Reading a nanobody interface against a TetR family domain

The target is the C-terminal domain of a TetR family transcriptional regulator from Laribacter hongkongensis. The site spans several helices and mixes hydrophobic side chains with charged and polar ones.

Target sequence: MQALVDNIRQGVQENLAPDHSALQLEMLAEAARNPKVAELLRDADTAARQRLHDLLVSPRTSLTPEQASDLHGALDTLCTLFNGLLIRAVLHPQLDREALVRSIQRAVLGILAPLEGLFQPA

Starting nanobody: DVQLVESGGGVVQPGGSLRLSCVASGYTGSIIAVGWYRQAPGKEREKVAHILISGKTRYADSAKGRFTISRDESKNTVYLQMNSLRPEDTAAYYCRAFLFGIFPSYWGQGTLVTVSS

Predicted structure:
């Protein structure tokens, strides 16, 4: 968990970078009109979420259905925050990146804190 | 994480051809695009071409008509076919993988291309 929080800075910087944000926005716009591109992006998103899950939860941990649902909701919320950065980058190129990094780090901790009993040690 | 290894660089005469390869390994399932970049001595790194997971390609003006980016069916290897090479194409060539969502992009170590007589 703490390792993920410590790496949030790089994730924010990459999602605010023009070359990275432009590629993702282009593909999302294409996916809205093309079901095959939507499927490819869905597969990539599923892989990214599975990687987050594997970083947080030991393979030996057994989740109840409620715990699994709560974890999936938390992971979806994290993905939502990072996808939102693409829009912030386009609309506000002068935004205070350092303040945003700190605020996102707090939000991530808050979203994951109720689930910390499920997480493997760093 | 994702690791990228470039190969295929070397020394060629003007007008020659080279094929660069970029092999991705590790957690590659979230890759949505791969690009080729180059950096000549004393210059800033610049994009040469990219290929999206959809198969759509884009090229810098300096590469159009001479270079072709492509991907194998496994989608773990991306190629840059470079034809009609010129001395100004001399650079270190890097591949870069763009991942969807929260994860950063990743760079390879680079492969040297020298075009000289």
């Amino acid at each position: 968990m703490q390792a993920l929080v410590d790496n949030i800075r790089q994730g924010v910087q990459e999602n605010l970078a023009p070359d990275h944000s432009a590629l993702q926005l282009e593909m999302l716009a294409e996916a809205a009109r093309n079901p095959k591109v939507a499927e490819l992006l869905r597969d990539a998103d599923t892989a990214a979420r599975q990687r987050l899950h594997d970083l947080l939860v030991s393979p030996r941990t057994s989740l109840t259905p409620e715990q699994a649902s709560d974890l999936h909701g938390a992971l979806d919320t994290l993905c939502t925050l990072f996808n939102g950065l693409l829009i912030r980058a386009v609309l506000h190129p002068q935004l205070d990146r350092e303040a945003l990094v700190r605020s996102i780090q707090r939000a991530v901790l808050g979203i994951l804190a109720p689930l910390e009993g499920l997480f493997q040690p760093a | 994480d994702v690791q990228l290894v470039e190969s295929g660089g070397g020394v060629v005469q003007p007008g020659g051809s080279l094929r660069l390869s970029c092999v991705a390994s590790g957690y590659t399932g979230s890759i949505i695009a791969v690009g080729w970049y180059r950096q000549a001595p004393g210059k800033e790194r610049e994009k040469v071409a990219h290929i999206l997971i959809s198969g759509k390609t884009r090229y810098a003006d300096s590469a159009k008509g001479r270079f072709t980016i492509s991907r194998d069916e496994s989608k773990n290897t991306v190629y840059l076919q470079m034809n009609s090479l010129r001395p100004e194409d001399t650079a270190a060539y890097y591949c870069r993988a763009f991942l969807f969502g929260i994860f950063p992009s990743y760079w390879g170590q680079g492969t040297l291309v020298t075009v000289s007589s």

All structures and binding outcomes here are computed predictions, not measurements. Numbering is sequential along each chain, not by an antibody scheme. Each variant carries one binder mutation and is compared with the parent sequence, the best design so far.

Binder Arg58 in CDR2 forms a salt bridge with target Glu26. What does Arg58Gln do? The modelled interaction is about as strong as before. Glutamine finds no lasting partner, which suggests that the salt bridge adds little. The parent sequence stays.

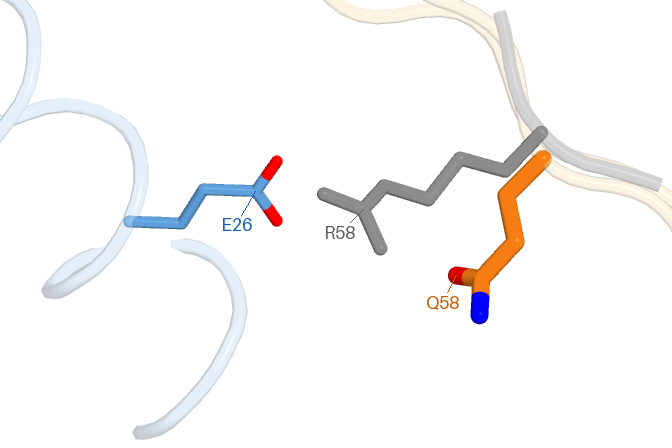
Arg58Gln beside target Glu26, with the old side chain gray, the new one orange and target residues blue. Each close-up shows one of several predicted models, with close polar atoms joined by dashes; the discussion ignores those that don't recur across predictions.

In CDR3, Ile102 rests against target Leu52 and Phe82. How does Ile102Tyr compare? It performs about equally in silico and is not kept. Tyrosine touches target Leu4, Gly11 and Phe82 and hydrogen bonds with Asn7 and Asn15, but leaves Leu52. The gains and losses may cancel.

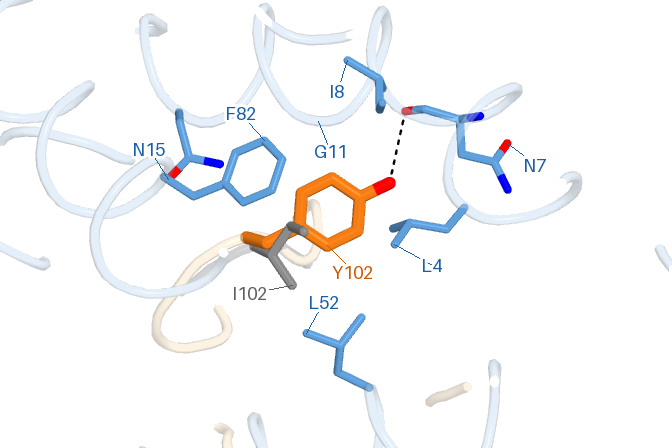
Ile102Tyr among target Leu4, Asn7, Gly11, Asn15, Leu52 and Phe82.

Ile53 in CDR2 lies against target Met27 and Leu40. What follows from Ile53Met? Predicted binding holds level, and isoleucine stays. Methionine keeps both contacts and reaches target Leu41, so either hydrophobic side chain seems to serve this patch.

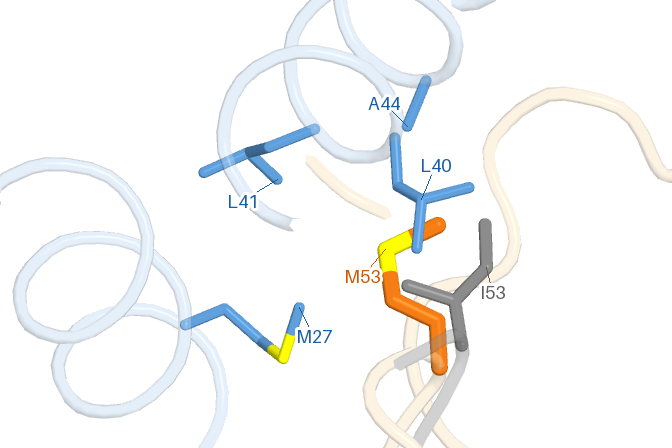
Ile53Met with target Met27, Leu40, Leu41 and Ala44.

Ala33 in CDR1 touches target Leu23. What happens with Ala33Lys? The variant ties with the parent sequence in silico and is set aside. Lysine still meets Leu23, presumably through its hydrocarbon stem, but its charge finds no target partner, and a few neighboring contacts disappear.

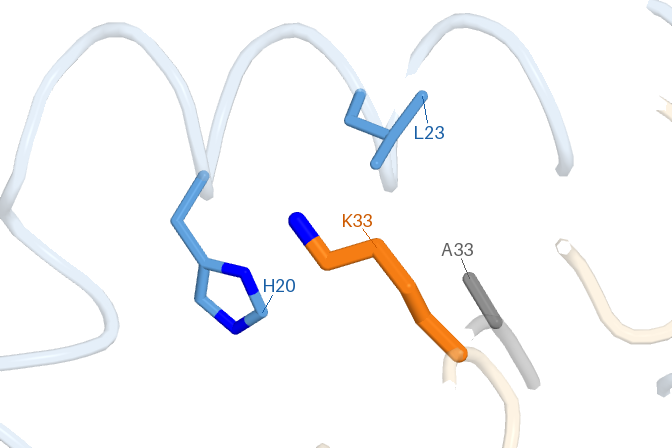
Ala33Lys near target His20 and Leu23.

Tyr27 in CDR1 leans on target Ala47 and Arg51 and hydrogen bonds to their backbone. Where does Tyr27Thr leave the design? Modelled strength is essentially unchanged, so tyrosine remains. Threonine makes no consistent target contact, implying that the ring is dispensable or that small shifts in CDR3 compensate.

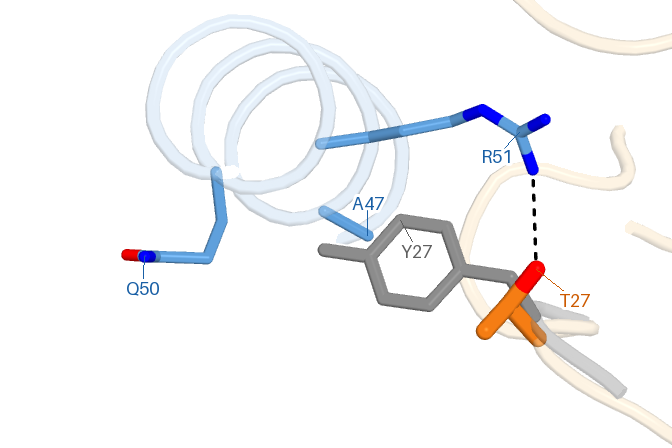
Tyr27Thr beside target Ala47, Gln50 and Arg51.

Ser105 in CDR3 hydrogen bonds to target Glu14 through both backbone and side chain. What is the effect of Ser105Pro? Predicted binding scarcely moves, and the mutation is dropped. Proline can donate neither hydrogen bond but sits against Glu14, so a compact residue apparently manages without them.

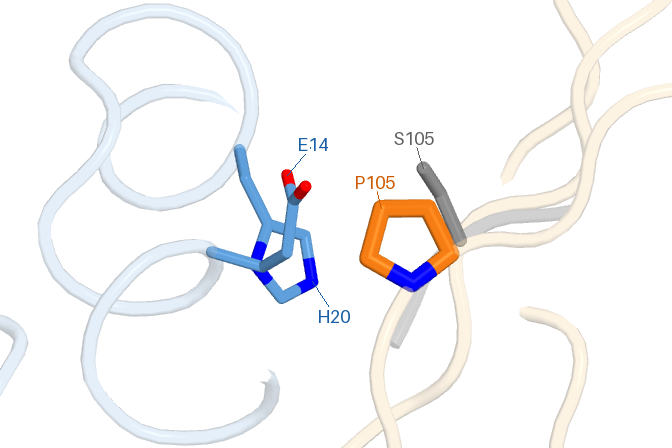
Ser105Pro with target Glu14 and His20.

How does Tyr27Asn fare, with an amide replacing the ring that lies along target Ala47 and Arg51? It matches the parent sequence in silico without replacing it. Asparagine only grazes Arg51, another sign that little depends on this side chain.

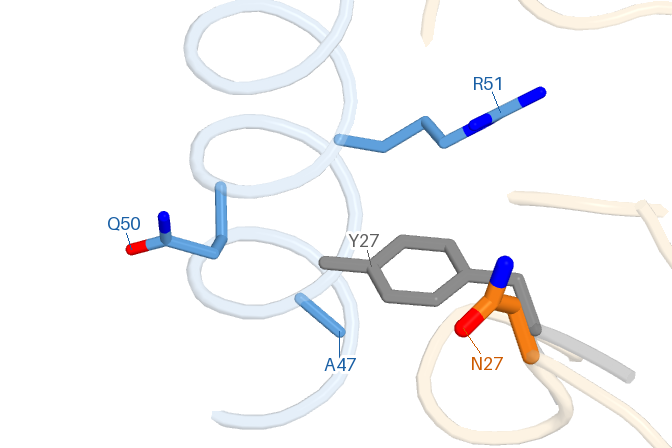
Tyr27Asn near target Ala47, Gln50 and Arg51.

What about Tyr27Phe, which removes just the hydroxyl from that same contact with target Ala47 and Arg51? The computed result is a draw, and tyrosine is retained. Phenylalanine covers both residues without the hydrogen bonds, which therefore seem to be worth little.

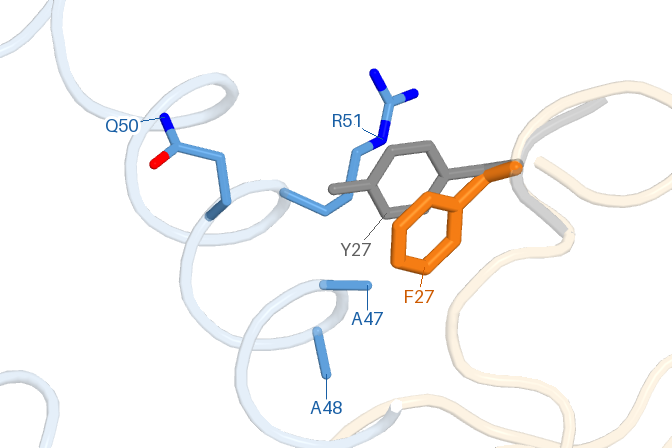
Tyr27Phe alongside target Ala47, Ala48, Gln50 and Arg51.

Ser105Arg puts a long, positive side chain where serine hydrogen bonds to target Glu14. How does the interface respond? The modelled interaction gets weaker, and serine stays. Arginine touches Glu14 but forms no salt bridge and loses both hydrogen bonds. Since proline loses them too without penalty, bulk is the likelier problem.

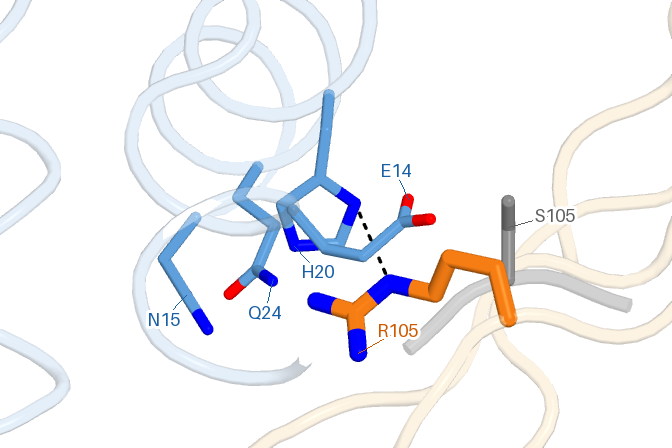
Ser105Arg with target Glu14, Asn15, His20 and Gln24.

Phe103 in CDR3 nestles among target Ala48, Arg51, Leu52 and Leu55. What comes of Phe103Glu? Predicted strength stays about the same, and the mutation is not adopted. Glutamate gives up the hydrophobic contacts and forms a salt bridge with Arg51, which may offset the loss.

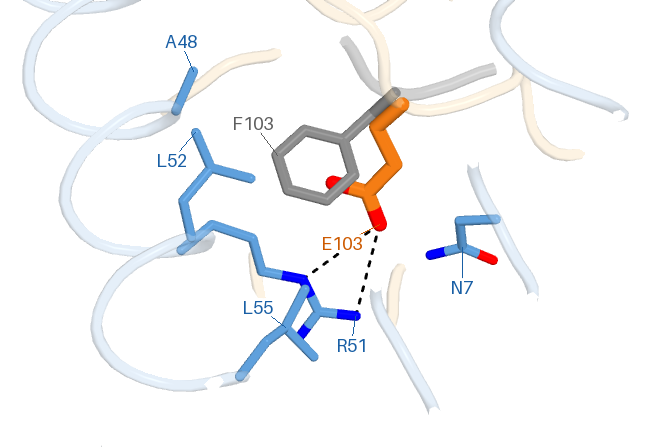
Phe103Glu among target Ala48, Arg51, Leu52 and Leu55.

Tyr27Asp swaps the ring on target Ala47 and Arg51 for a negative charge. How does it rank? It comes out even in silico, leaving the parent sequence in place. Aspartate forms a salt bridge with Arg51, yet position 27 seems indifferent to aromatic, polar or acidic chemistry.

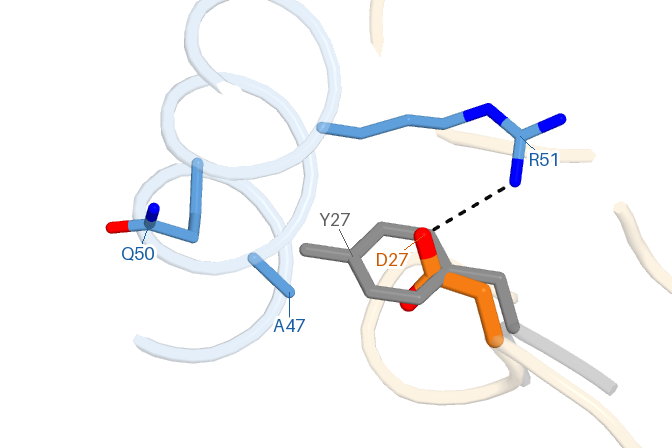
Tyr27Asp next to target Ala47, Gln50 and Arg51.

Ser30 in CDR1 contacts target Ala48. What does Ser30Met bring? The modelled interaction gets stronger, and this variant becomes the parent sequence. Methionine spreads across target Ala47, Ala48 and Arg51, while binder Tyr27 leaves Ala47 and hydrogen bonds to Arg51. Small alanines leave a nonpolar stretch of helix accessible, and the longer side chain probably buries more of it.

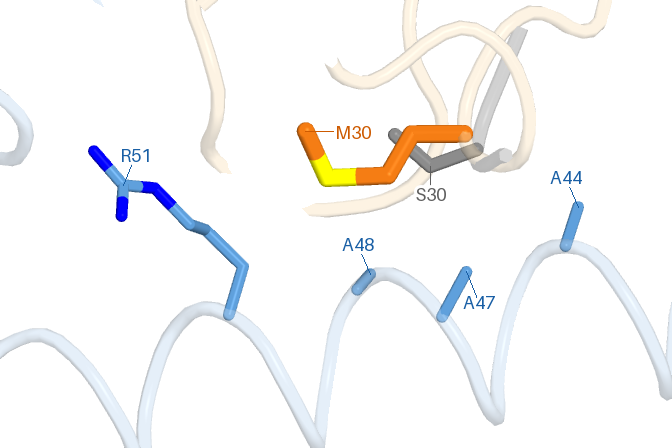
Ser30Met with target Ala44, Ala47, Ala48 and Arg51.

Phe100 in CDR3 now sits against target Leu41, Ala44 and Asp45. How does Phe100Arg perform? It outperforms the parent sequence in silico and is carried forward with Met30. Arginine forms a salt bridge with target Asp45, hydrogen bonds to Gln24 and Asn83, and lies along Ala44 and Ala48. Its charged tip likely satisfies polar groups that a phenyl ring can only cover.

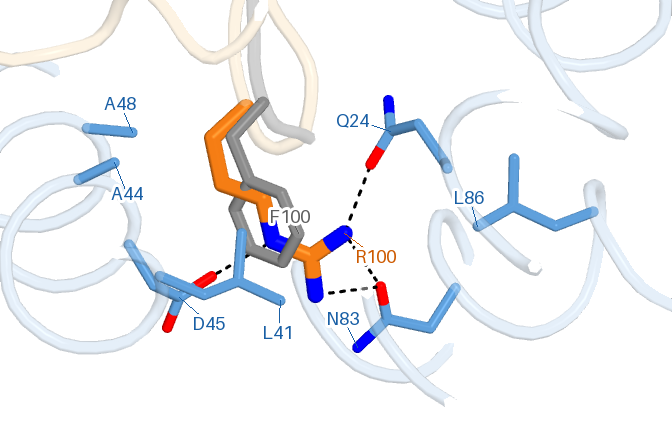
Phe100Arg among target Gln24, Leu41, Ala44, Asp45, Ala48 and Asn83.

Ala33Ile places a branched hydrophobic residue where alanine touches target Leu23. What is the result? Predicted binding strengthens, and Ile33 joins Met30 and Arg100 in the parent sequence. Isoleucine contacts both Leu23 and Met27 of the target, while binder Leu52 and Phe98 lose touch with Leu23. Lysine brought no gain in the earlier background, so nonpolar shape probably matters more than added size alone.

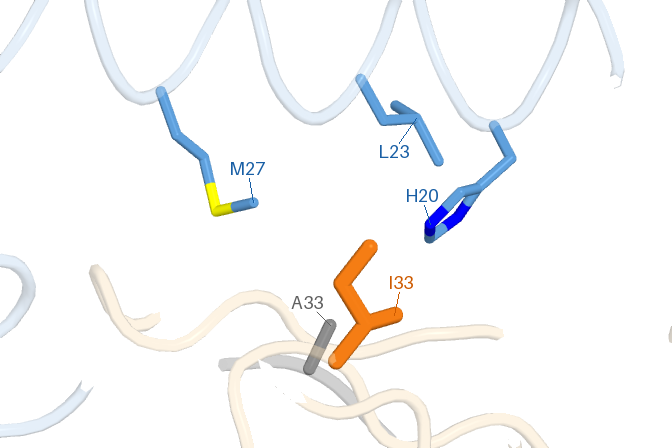
Ala33Ile beside target His20, Leu23 and Met27.

What happens when Ser105Ile replaces the serine hydrogen bonded to target Glu14? The variant underperforms in silico and is discarded. Isoleucine keeps the backbone hydrogen bond but loses the side-chain one, and binder Gly101 loses its bond to target Asn15. As with arginine, a larger residue seems to fit poorly here, perhaps disturbing the loop.

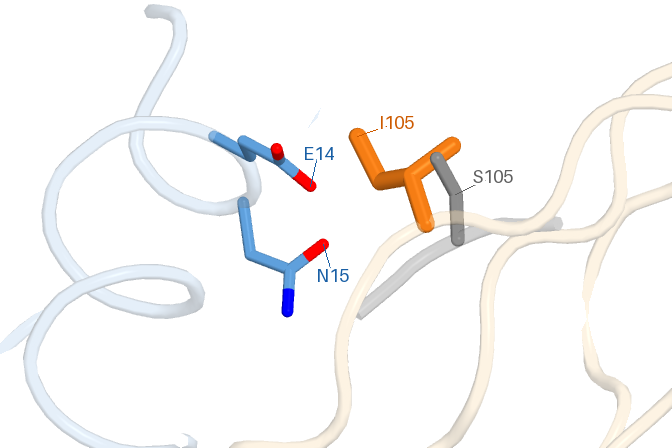
Ser105Ile with target Glu14 and Asn15.

Phe103 still meets target Ala48, Arg51, Leu52 and Leu55. How does Phe103Leu compare? There is no appreciable change in modelled strength, and phenylalanine stays. Leucine retains only Leu55. The contacts do not explain why this costs so little, though both substitutions here suggest that the ring is optional.

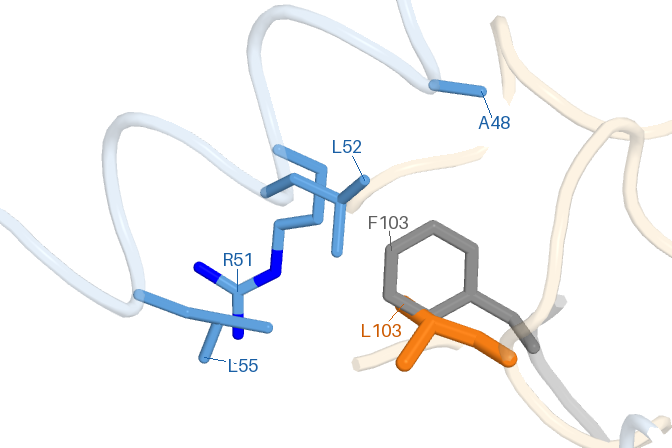
Phe103Leu among target Ala48, Arg51, Leu52 and Leu55.

Gly101 in CDR3 makes a backbone hydrogen bond to target Asn15. What does Gly101Leu do? The modelled interaction gets far weaker, so glycine is kept. Leucine only brushes target Gln24, Asp45 and Ala48, and the Asn15 bond is gone. Binder Met30 also loses target Ala47 and Ala48, and binder Tyr27 its hydrogen bond to Arg51. The loop probably needs glycine's small size or backbone freedom to seat the nanobody.

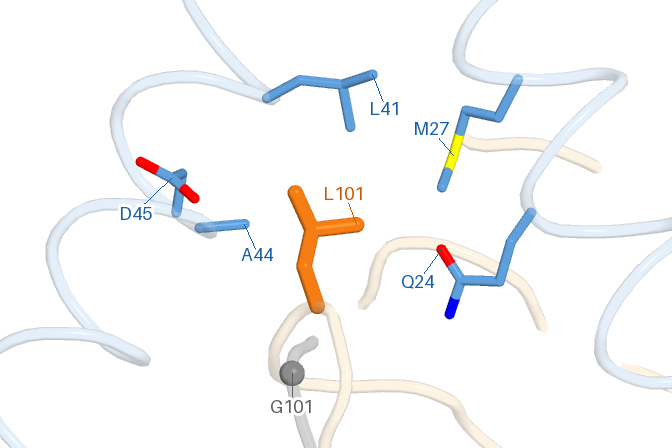
Gly101Leu near target Gln24, Met27, Leu41, Ala44 and Asp45.

Gly29 in CDR1 skims target Asp43, Ala44 and Ala47. What does Gly29Ser do? It makes no real difference in silico and is left out. Serine remains in only faint contact with Ala44 and Ala47, so this edge position apparently has room for a small side chain but little use for it.

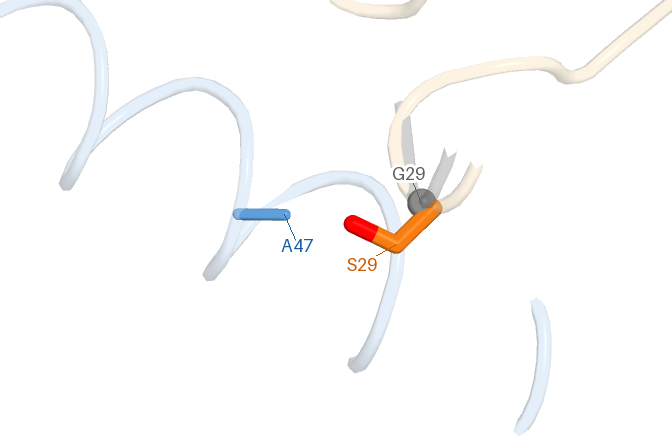
Gly29Ser beside target Ala47.

Lys56 in CDR2 now forms a salt bridge with target Glu30. How does Lys56His fare? Predicted binding is comparable, and lysine remains. Histidine hydrogen bonds to Glu30, suggesting that a full positive charge is unnecessary.

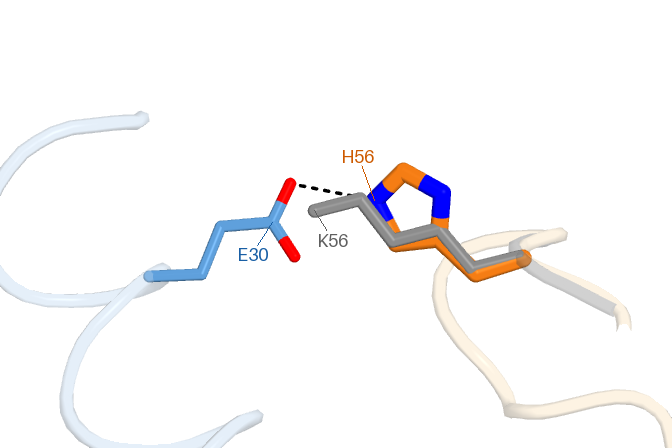
Lys56His with target Glu30.

The best design overall combines Ser30Met, Ala33Ile and Phe100Arg. It far outperforms the starting nanobody in silico, and its interface is predicted with confidence.

Final nanobody: DVQLVESGGGVVQPGGSLRLSCVASGYTGMIIIVGWYRQAPGKEREKVAHILISGKTRYADSAKGRFTISRDESKNTVYLQMNSLRPEDTAAYYCRAFLRGIFPSYWGQGTLVTVSS

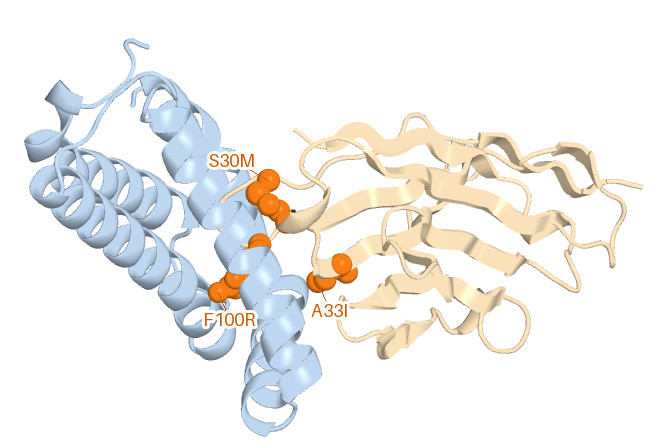
The final complex, with the target pale blue, the binder pale orange and side chains that differ from the start as orange spheres.

The predictions favor hydrophobic coverage of two target patches: a long, flexible side chain such as methionine at binder position 30, over Ala47, Ala48 and Arg51, and a branched one such as isoleucine at position 33, against Leu23 and Met27. At position 100 they favor arginine, which engages target Asp45, Gln24 and Asn83 together. They also favor glycine at 101, with its backbone bond to target Asn15, and a compact residue at 105 beside target Glu14. Bulk at these two CDR3 positions is the thing to avoid, above all at 101.

Binder positions 53, 102 and 103 supply further hydrophobic contact but accept the alternatives tried, as do positions 27, 29, 56 and 58. Adding or removing a lone salt bridge at the tolerant positions changes predicted binding little, so the models favor covering nonpolar surface and satisfying clustered polar groups over simply matching charges.